# Nanobody swaps against a RiboL-PSP-HEPN domain protein

The target is a RiboL-PSP-HEPN domain-containing protein from Betaproteobacteria, possibly just one domain of it.

Target sequence: MTEEELYRDIASHALAGFQLIEEGLKNYIADYHDKVREFLPVNMVYEHRADEVANAPLGKLVDIFGKINANKQLIVELRSLQSKRNDLAHRALVNLYGPAKNGFDFSRNSTQLGELADDLGRLIEQILVERAELLQHGRLG

Starting nanobody (numbered sequentially, like the target): QVQLVETGGGLVQPGGSLRLSCTASGFTVSGKIMTWYRQAPGKQRELVAVIVGALNITNYTDSVRGRFTISRDNTKNMVYLQMNSLKPEDTAVYYCNVYDTDSWGQGTQVTVSS

Structure prediction before any mutation:
Amino acid sequence: MTEEELYRDIASHALAGFQLIEEGLKNYIADYHDKVREFLPVNMVYEHRADEVANAPLGKLVDIFGKINANKQLIVELRSLQSKRNDLAHRALVNLYGPAKNGFDFSRNSTQLGELADDLGRLIEQILVERAELLQHGRLG
Amino acid sequence: QVQLVETGGGLVQPGGSLRLSCTASGFTVSGKIMTWYRQAPGKQRELVAVIVGALNITNYTDSVRGRFTISRDNTKNMVYLQMNSLKPEDTAVYYCNVYDTDSWGQGTQVTVSS
């Protein structure tokens, strides 16, 4: 296992972690709308556009989440992810396939990616906690 | 201040199993790339296994893939290496470490011999 192979593996998993963040936010927003509908009279129409989030970029998803959830620390951390994803995607392409490959310190950059991967895992779990609290709110028993 | 203490080594017959433990102090294993290396007599230290972050990213050198499993317990601040189907070629001193650092413990001897 080379340093480059390890870097590629961590980078691939970190990019997948961003997708899991997006899916978690989409699921939360959908459940939020379902909860709002539960409080409306049976004959009242409540329209929301499911396609608003289906292909929305991370930044849009975080903006919507920030309007419907009050966990300010989580929102701040989620807002920082857009630039981190862009930086990772660019660095991975340039340093794995570009002319600067031989000068790239894979070992040090793997360490930095490890920290990002840990943050993503923690944030994914925090979104799941927020979703669980939303689904339990207003339940009897 | 930063210390890594490896335990769980020993003498085992081919095909046997061992579980190595790494106790970390002076830092938390959470957020670190944690590794196991091994060094046989007269050979260079080689990376055996790695575990990265809360996404549970693991990887192994080819010679141990499918036989060894790295794991960690952040609450106990420990890292483990479960070694199954041991071969004489696995005989070495095993070290745990933080990836890309030069701070080594004493290691734990694993000897696979009939």
């Amino acid at each position: 296992m080379t340093e480059e192979e390890l870097y590629r593996d961590i980078a691939s998993h970190a990019l997948a972690g961003f997708q899991l963040i997006e899916e978690g936010l989409k699921n939360y927003i959908a459940d939020y709308h379902d909860k709002v509908r539960e409080f409306l009279p049976v004959n009242m129409v409540y329209e929301h556009r499911a396609d608003e989030v289906a292909n929305a970029p991370l930044g849009k998803l975080v903006d919507i989440f920030g309007k419907i959830n009050a966990n300010k620390q989580l929102i701040v951390e989620l807002r920082s992810l857009q630039s981190k994803r862009n930086d990772l995607a660019h660095r991975a392409l340039v340093n794995l396939y570009g002319p600067a490959k031989n000068g790239f310190d894979f070992s040090r950059n793997s360490t930095q990616l490890g920290e990002l991967a840990d943050d993503l895992g923690r944030l994914i779990e925090q979104i799941l906690v927020e979703r669980a609290e939303l689904l339990q709110h207003g339940r009897l028993g | 201040q930063v210390q890594l203490v490896e335990t769980g080594g020993g003498l085992v017959q081919p095909g046997g199993s061992l579980r190595l433990s790494c106790t970390a102090s002076g830092f938390t294993v959470s957020g670190k790339i944690m590794t196991w290396y091994r060094q046989a007599p007269g050979k260079q230290r080689e990376l055996v296994a790695v575990i990265v972050g809360a996404l549970n990213i693991t990887n192994y050198t080819d010679s141990v893939r499918g036989r060894f499993t790295i794991s960690r317990d952040n609450t106990k601040n420990m890292v483990y290496l479960q070694m199954n189907s041991l071969k004489p070629e696995d005989t070495a001193v095993y070290y745990c470490n933080v990836y890309d650092t030069d701070s080594w413990g004493q290691g734990t001897q694993v000897t696979v011999s009939s």

All structures and outcomes here are computed predictions, not measurements of binding.

## CDR2 and its neighboring loops

Problem: The first mutant carries L55→R and I57→Y in CDR2. L55 lies against target A117 and G121, and I57 against target H13. How does it compare with the start?

Solution: It shows a predicted gain and becomes the baseline. R55 forms a salt bridge with target E125 and a backbone hydrogen bond to target D118, while Y57 keeps target H13 and hydrogen-bonds to target D9. Both plausibly suit this acidic surface, though their contributions cannot be separated.

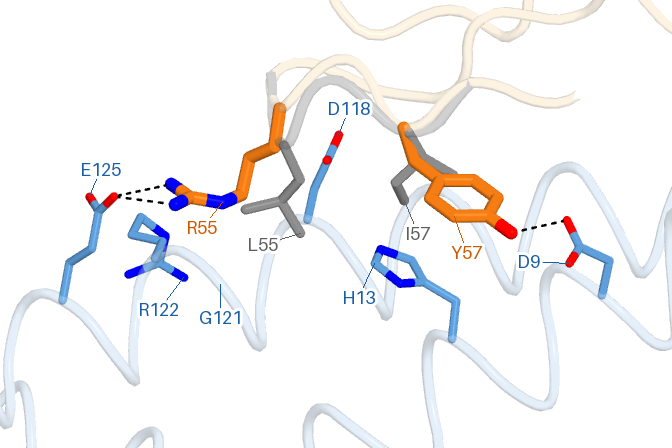
L55→R and I57→Y near target D9, H13, D118 and E125, with old side chains gray, new ones orange and target residues blue. Here and below, any dashes link polar atoms that lie close in one sampled model; the text goes by what most predictions agree on, which may be fewer bonds.

Problem: The next swaps are G31→T in CDR1, Y57→F, and Y99→P and D100→Y in CDR3. G31 grazes target D118, Y57 contacts target D9 and H13, Y99 meets target L6 and S107, and D100 touches target S107. What happens?

Solution: A large predicted loss follows, with no reliable pose. Proline may distort CDR3 while removing an aromatic contact, but any of the swaps could contribute.

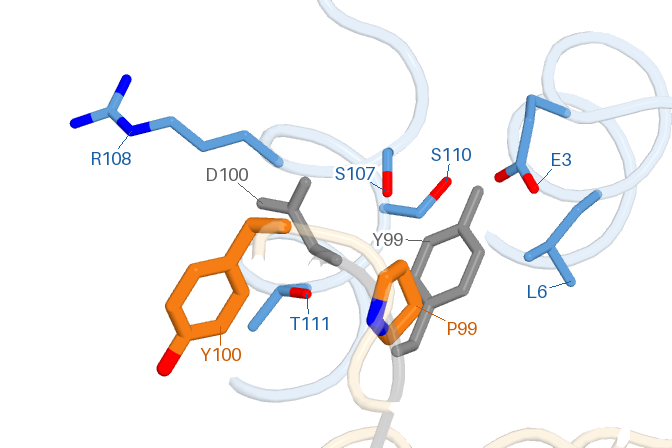
Y99→P and D100→Y near target L6, S107 and S110.

Problem: Consider G31→H, V52→H, A54→L and D100→Y. G31 skims target D118, V52 touches target I10, A54 makes a backbone hydrogen bond to target D118, and D100 rests on target S107. How do larger side chains fare?

Solution: The mutant comes out ahead in the prediction and is the new baseline. The pose shifts. H31 reaches target G121, R122 and E125; H52 hydrogen-bonds to target D9 and meets target I10 and H13; L54 covers target G17 and L20; and Y100 extends along target T111, G114 and E115, hydrogen-bonding to target D118. Binder R55 loses its salt bridge, but binder K32 gains one with target D118. Broader coverage of the helices probably explains the shared gain.

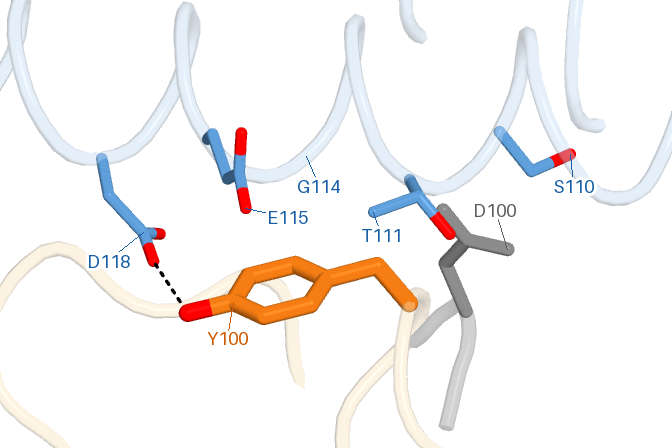
D100→Y near target T111, G114, E115 and D118.

Problem: H52 hydrogen-bonds to target D9 and nestles against target I10 and H13. What does H52→D do alone?

Solution: The modelled interface deteriorates sharply. D52 keeps target I10 and hydrogen-bonds to target H13, but loses target D9. A carboxylate likely repels that aspartate, whereas histidine can donate a hydrogen bond to it.

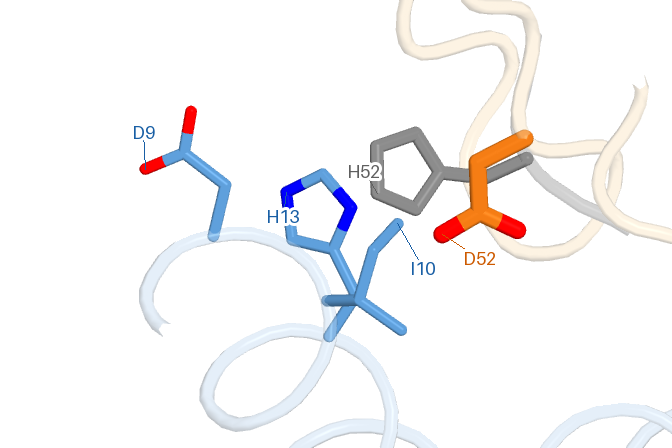
H52→D beside target D9, I10 and H13.

## The hydrophobic contacts and their polar borders

Problem: This mutant combines I33→F, L54→F, N59→Q and Y99→F. I33 contacts target I10 and A117, L54 target G17 and L20, N59 target M1 and D9, and Y99 target L6, I10 and S110. What is the effect?

Solution: Predicted binding is greatly reduced, and no trustworthy pose emerges. Added bulk may crowd the helices, but no single cause can be identified.

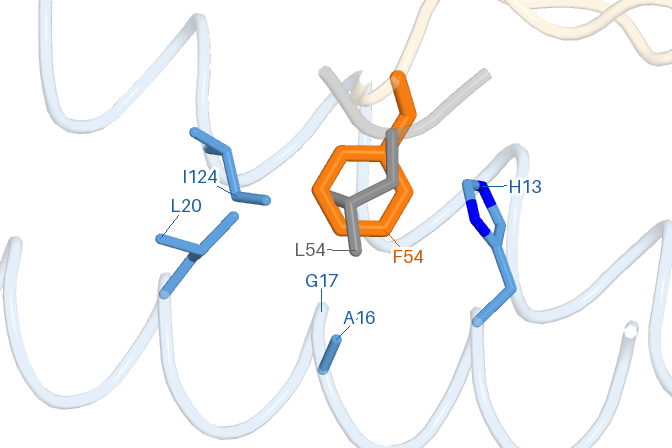
L54→F near target H13, G17 and L20.

Problem: Now take H31→M, L54→I, Y57→F and Y99→I. H31 meets target G121, R122 and E125, L54 target G17 and L20, Y57 target H13, and Y99 target L6, I10 and S110. Where does this less polar set land?

Solution: It comes out behind in the prediction. M31 retains only target G121, I54 moves to target I124, F57 stays on target H13, and I99 loses target S110. Binder K32's salt bridge also disappears, so lost polar contacts may be responsible.

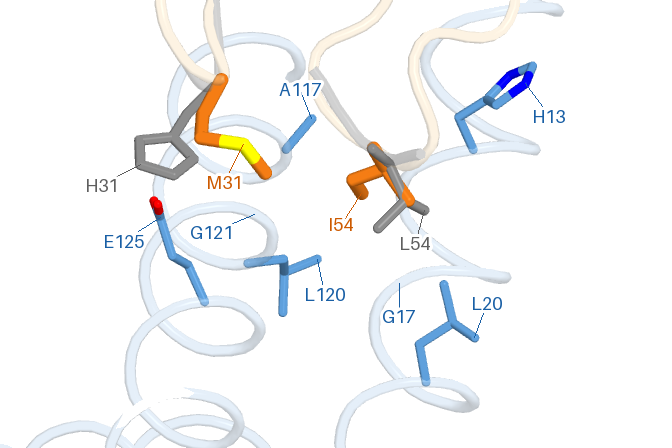
L54→I and H31→M near target G17, L20, G121 and E125.

Problem: The swaps are Y57→N, N59→Q, Y99→F and Y100→P. Y57 touches target H13, N59 hydrogen-bonds to target D9, Y99 covers target L6 and I10, and Y100 runs from target T111 to D118. What results?

Solution: The combination is computed to be strongly unfavorable, with no dependable pose. Losing two rings and constraining CDR3 with proline could both matter.

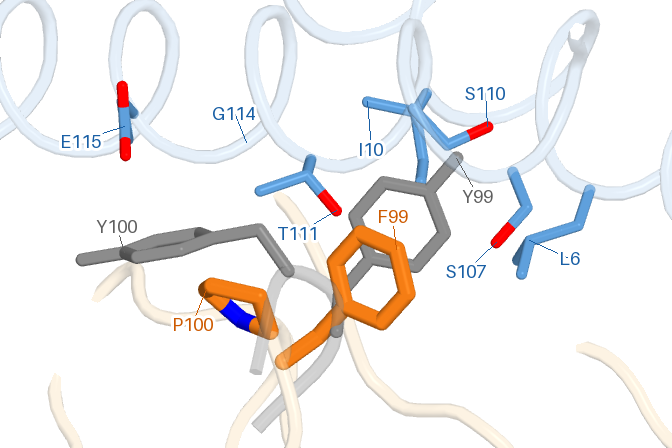
Y99→F and Y100→P near target L6, I10, T111 and G114.

Problem: Consider H31→Q, V50→I, H52→S and Y57→L. H31 hydrogen-bonds to the backbone of target G121, V50 touches target L6, H52 hydrogen-bonds to target D9, and Y57 leans on target H13. How does the mutant compare?

Solution: It falls far behind in the prediction, without a settled pose. Removing both histidines may strip away important anchors, though the other swaps remain suspects.

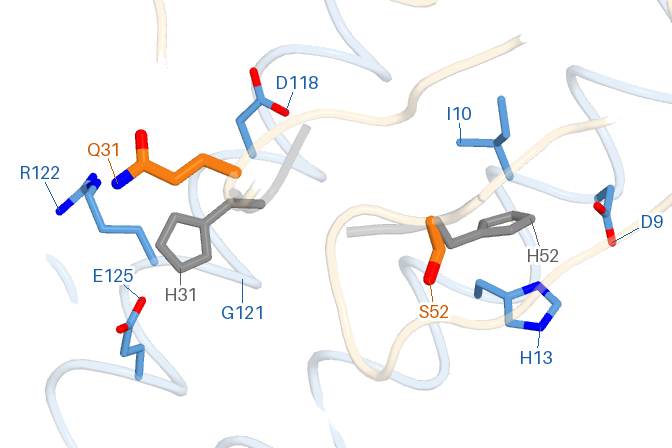
H31→Q and H52→S near target D9, H13, G121 and E125.

## The aromatic contacts of CDR2 and CDR3

Problem: Y57→I and Y100→D restore two starting residues. Y57 sits on target H13, while Y100 contacts target T111, G114, E115 and D118. What follows?

Solution: The predicted loss is large, and the model cannot place the binder reliably. In the baseline's pose, D100 might bring negative charge close to target E115 and D118.

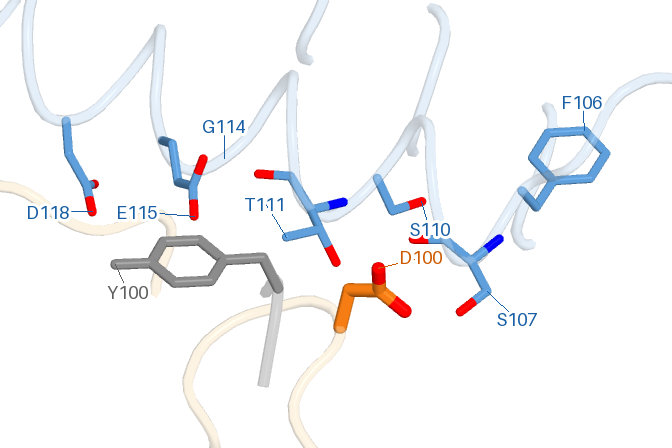
Y100→D near target T111, G114, E115 and D118.

Problem: What about Y57→I alone, replacing the ring that lies on target H13?

Solution: Predicted binding is essentially unchanged, and the baseline keeps Y57. I57 still contacts target H13, so a ring seems unnecessary here. This points to Y100→D, alone or in combination, as the previous mutant's liability.

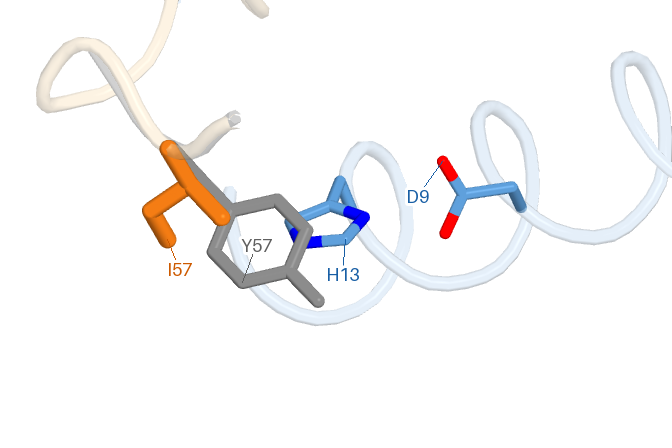
Y57→I beside target D9 and H13.

Problem: This mutant has I33→F, L54→Y, N59→R and Y99→L. I33 meets target I10 and A117, L54 target G17 and L20, N59 target M1 and D9, and Y99 target L6, I10 and S110. How does it fare?

Solution: The modelled interface deteriorates. F33 and Y54 touch more of the helices, and R59 forms a salt bridge with target D9. However, L99 only brushes target L6 and I10, and binder L47 and V50 both leave target L6. Weaker packing on that hydrophobic patch may outweigh the additions.

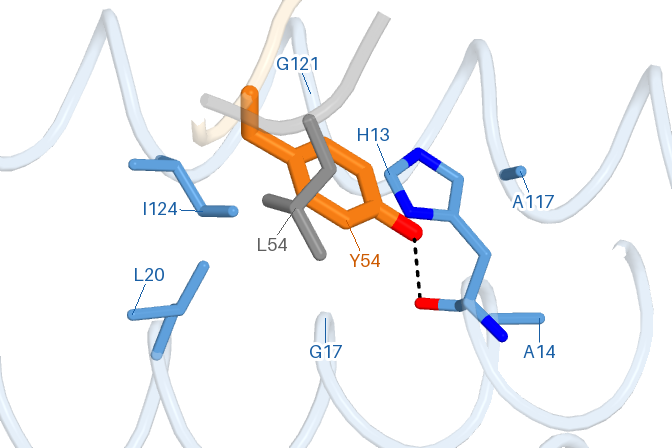
L54→Y near target H13, G17, L20 and I124.

Problem: Y99 covers target L6, I10 and S110, and Y100 spans target T111 to D118. What do Y99→N and Y100→W do together?

Solution: They are computed to be highly unfavorable, leaving no credible pose. Asparagine is probably too small and polar for target L6 and I10, although tryptophan's bulk may also interfere.

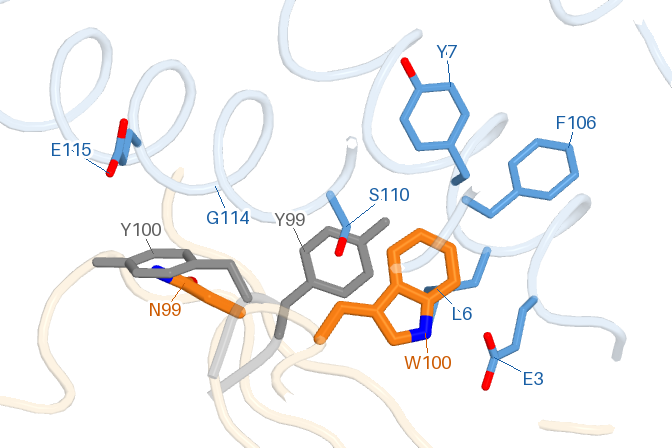
Y99→N and Y100→W near target L6, S110, G114 and E115.

## CDR1 and the edges of the interface

Problem: V29 in CDR1 has no consistent contact with the target. Does V29→I matter?

Solution: Predicted binding is improved, and the mutant becomes the baseline. I29 makes no lasting contact either, but binder H31 now touches target D118 and binder L54 leaves target G17. The contacts do not clearly explain the gain; a subtle repositioning of CDR1 is possible.

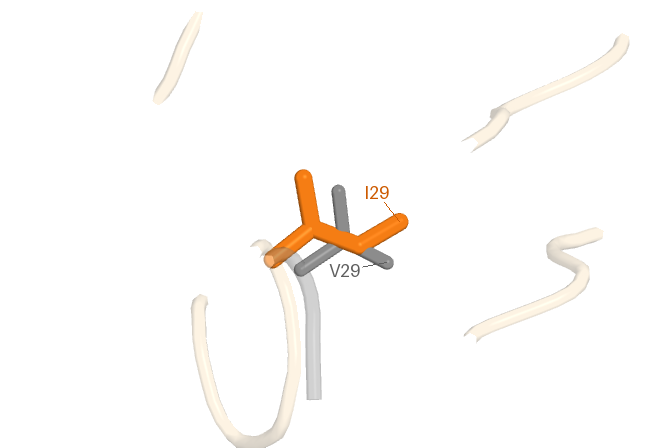
V29→I, with no target residue close enough to be drawn.

Problem: In this baseline, Y100 only grazes target S110 and T111. What does Y100→N do?

Solution: Predicted binding stays about level, and Y100 is retained. N100 hydrogen-bonds to target T111 and the backbone of target S107. With the ring now contributing little contact, a small neutral polar residue apparently serves as well.

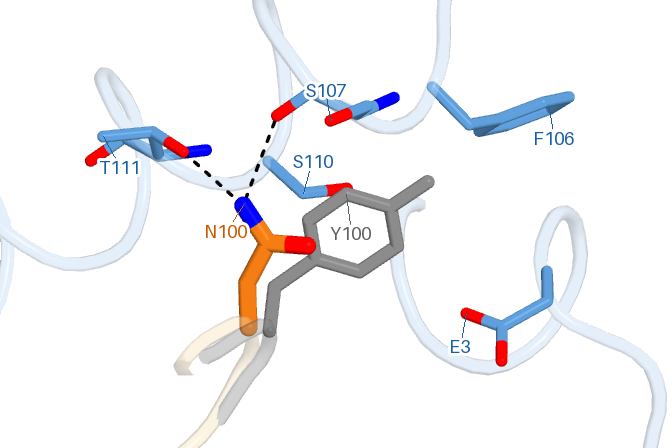
Y100→N near target S107, S110 and T111.

Problem: Now Y100→N joins H31→K, H52→I and Y57→F. Y100 skims target S110 and T111, H31 hydrogen-bonds to target E125, H52 to target D9, and Y57 touches target H13. What is the result?

Solution: There is a large predicted loss, and the pose shifts. K31 keeps only target D118 and I52 only target I10, while F57 meets target D9 and H13 and N100 bonds to target S107. Binder K32's salt bridge and binder I33's packing vanish. Since Y100→N alone is neutral, the histidine swaps are plausible causes, though not isolated.

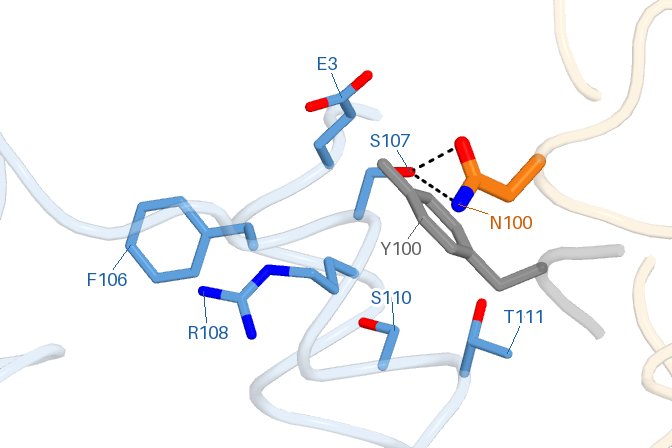
Y100→N near target S107, S110 and T111.

Problem: R55 now rests on target L20. How does R55→L compare?

Solution: It is computed to be unfavorable. L55 still touches target L20, but binder Y37 loses its hydrogen bond to target E3. Local contacts do not explain this; arginine's charge may suit the acidic target even without a salt bridge.

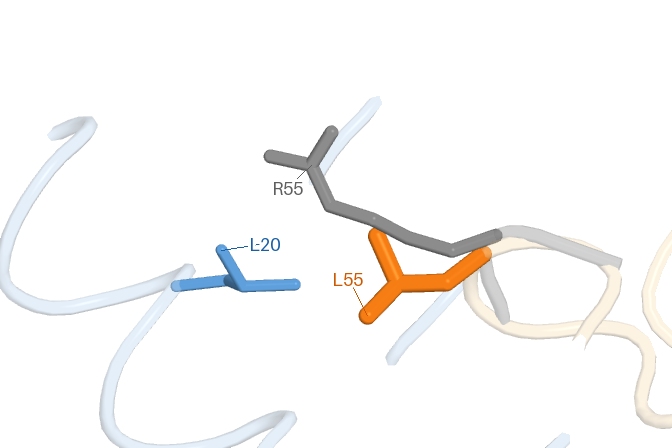
R55→L beside target L20.

Problem: Take S30→N, R55→L, Y57→P and Y99→N. S30 brushes target D118, R55 touches target L20, Y57 target H13, and Y99 target L6, I10 and S110. What happens?

Solution: The modelled interface deteriorates greatly. N30 remains marginal, and L55 and P57 keep the same partners. N99 trades its contacts for target G114, and binder V50 leaves target L6. Uncovering that patch likely adds to the cost of R55→L.

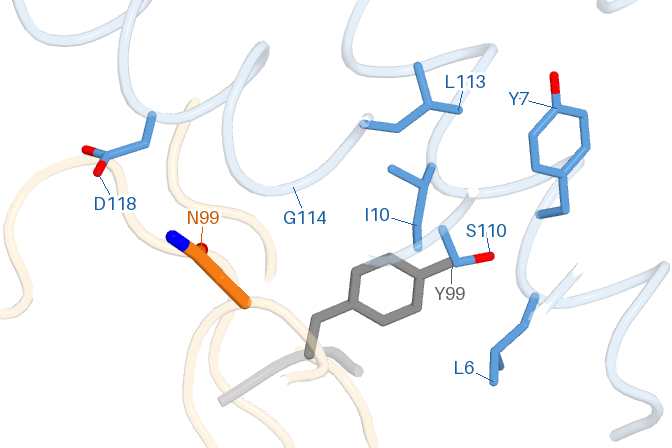
Y99→N near target L6, I10, S110 and G114.

Problem: S30 makes only glancing contact with target D118. What does S30→E do?

Solution: The prediction is about even, so the baseline stands. E30 also scarcely reaches target D118, and probably lies too far out for its charge to matter.

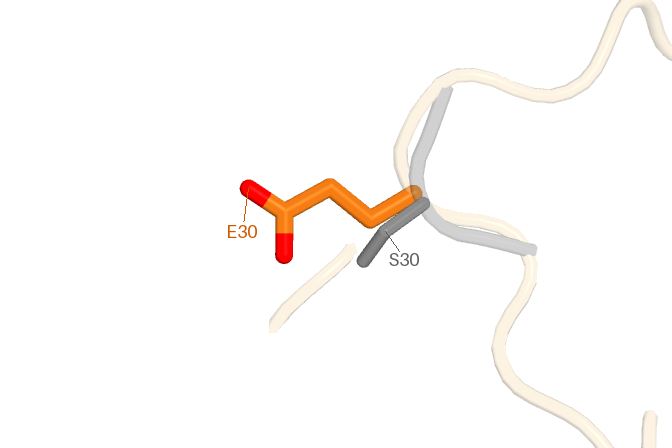
S30→E, with no target residue close enough to be drawn.

## The complete interface

The best design carries V29→I, G31→H, V52→H, A54→L, L55→R, I57→Y and D100→Y. It comes out far ahead of the start in the prediction, with moderate confidence in its modelled interface.

Final sequence: QVQLVETGGGLVQPGGSLRLSCTASGFTISHKIMTWYRQAPGKQRELVAVIHGLRNYTNYTDSVRGRFTISRDNTKNMVYLQMNSLKPEDTAVYYCNVYYTDSWGQGTQVTVSS

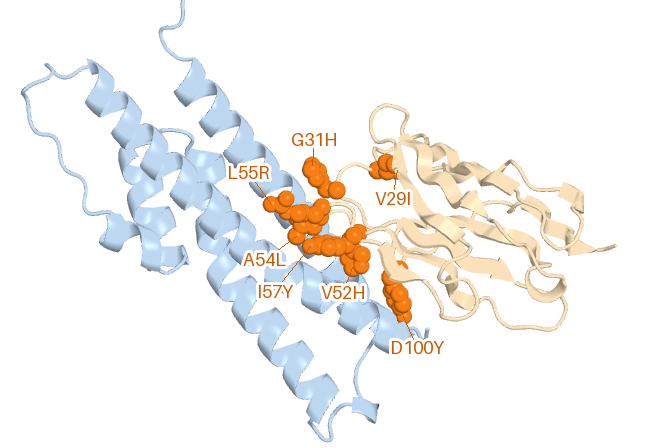
The final complex, with the target pale blue, the binder pale orange and side chains that differ from the start as orange spheres.

The predictions favor hydrophobic cover for target M1, L6 and I10, supplied by binder I33, L47, V50 and Y99. Every mutant replacing Y99 falls behind, though always with other swaps present.

Around that patch, they favor hydrogen-bond donors and positive charge facing the target's acids: binder H52 and N59 at target D9, K32 at target D118, H31 at target E125, and Y37 at target E3. Arginine is preferred to leucine at binder position 55, and isoleucine to valine at 29. Binder position 57 accepts tyrosine or isoleucine, 100 tyrosine or asparagine, and 30 serine or glutamate.

The predictions argue against aspartate at binder position 52 and probably at 100. With less certainty, they also disfavor prolines in CDR3, replacing both histidines, and adding contacts elsewhere at the expense of target L6.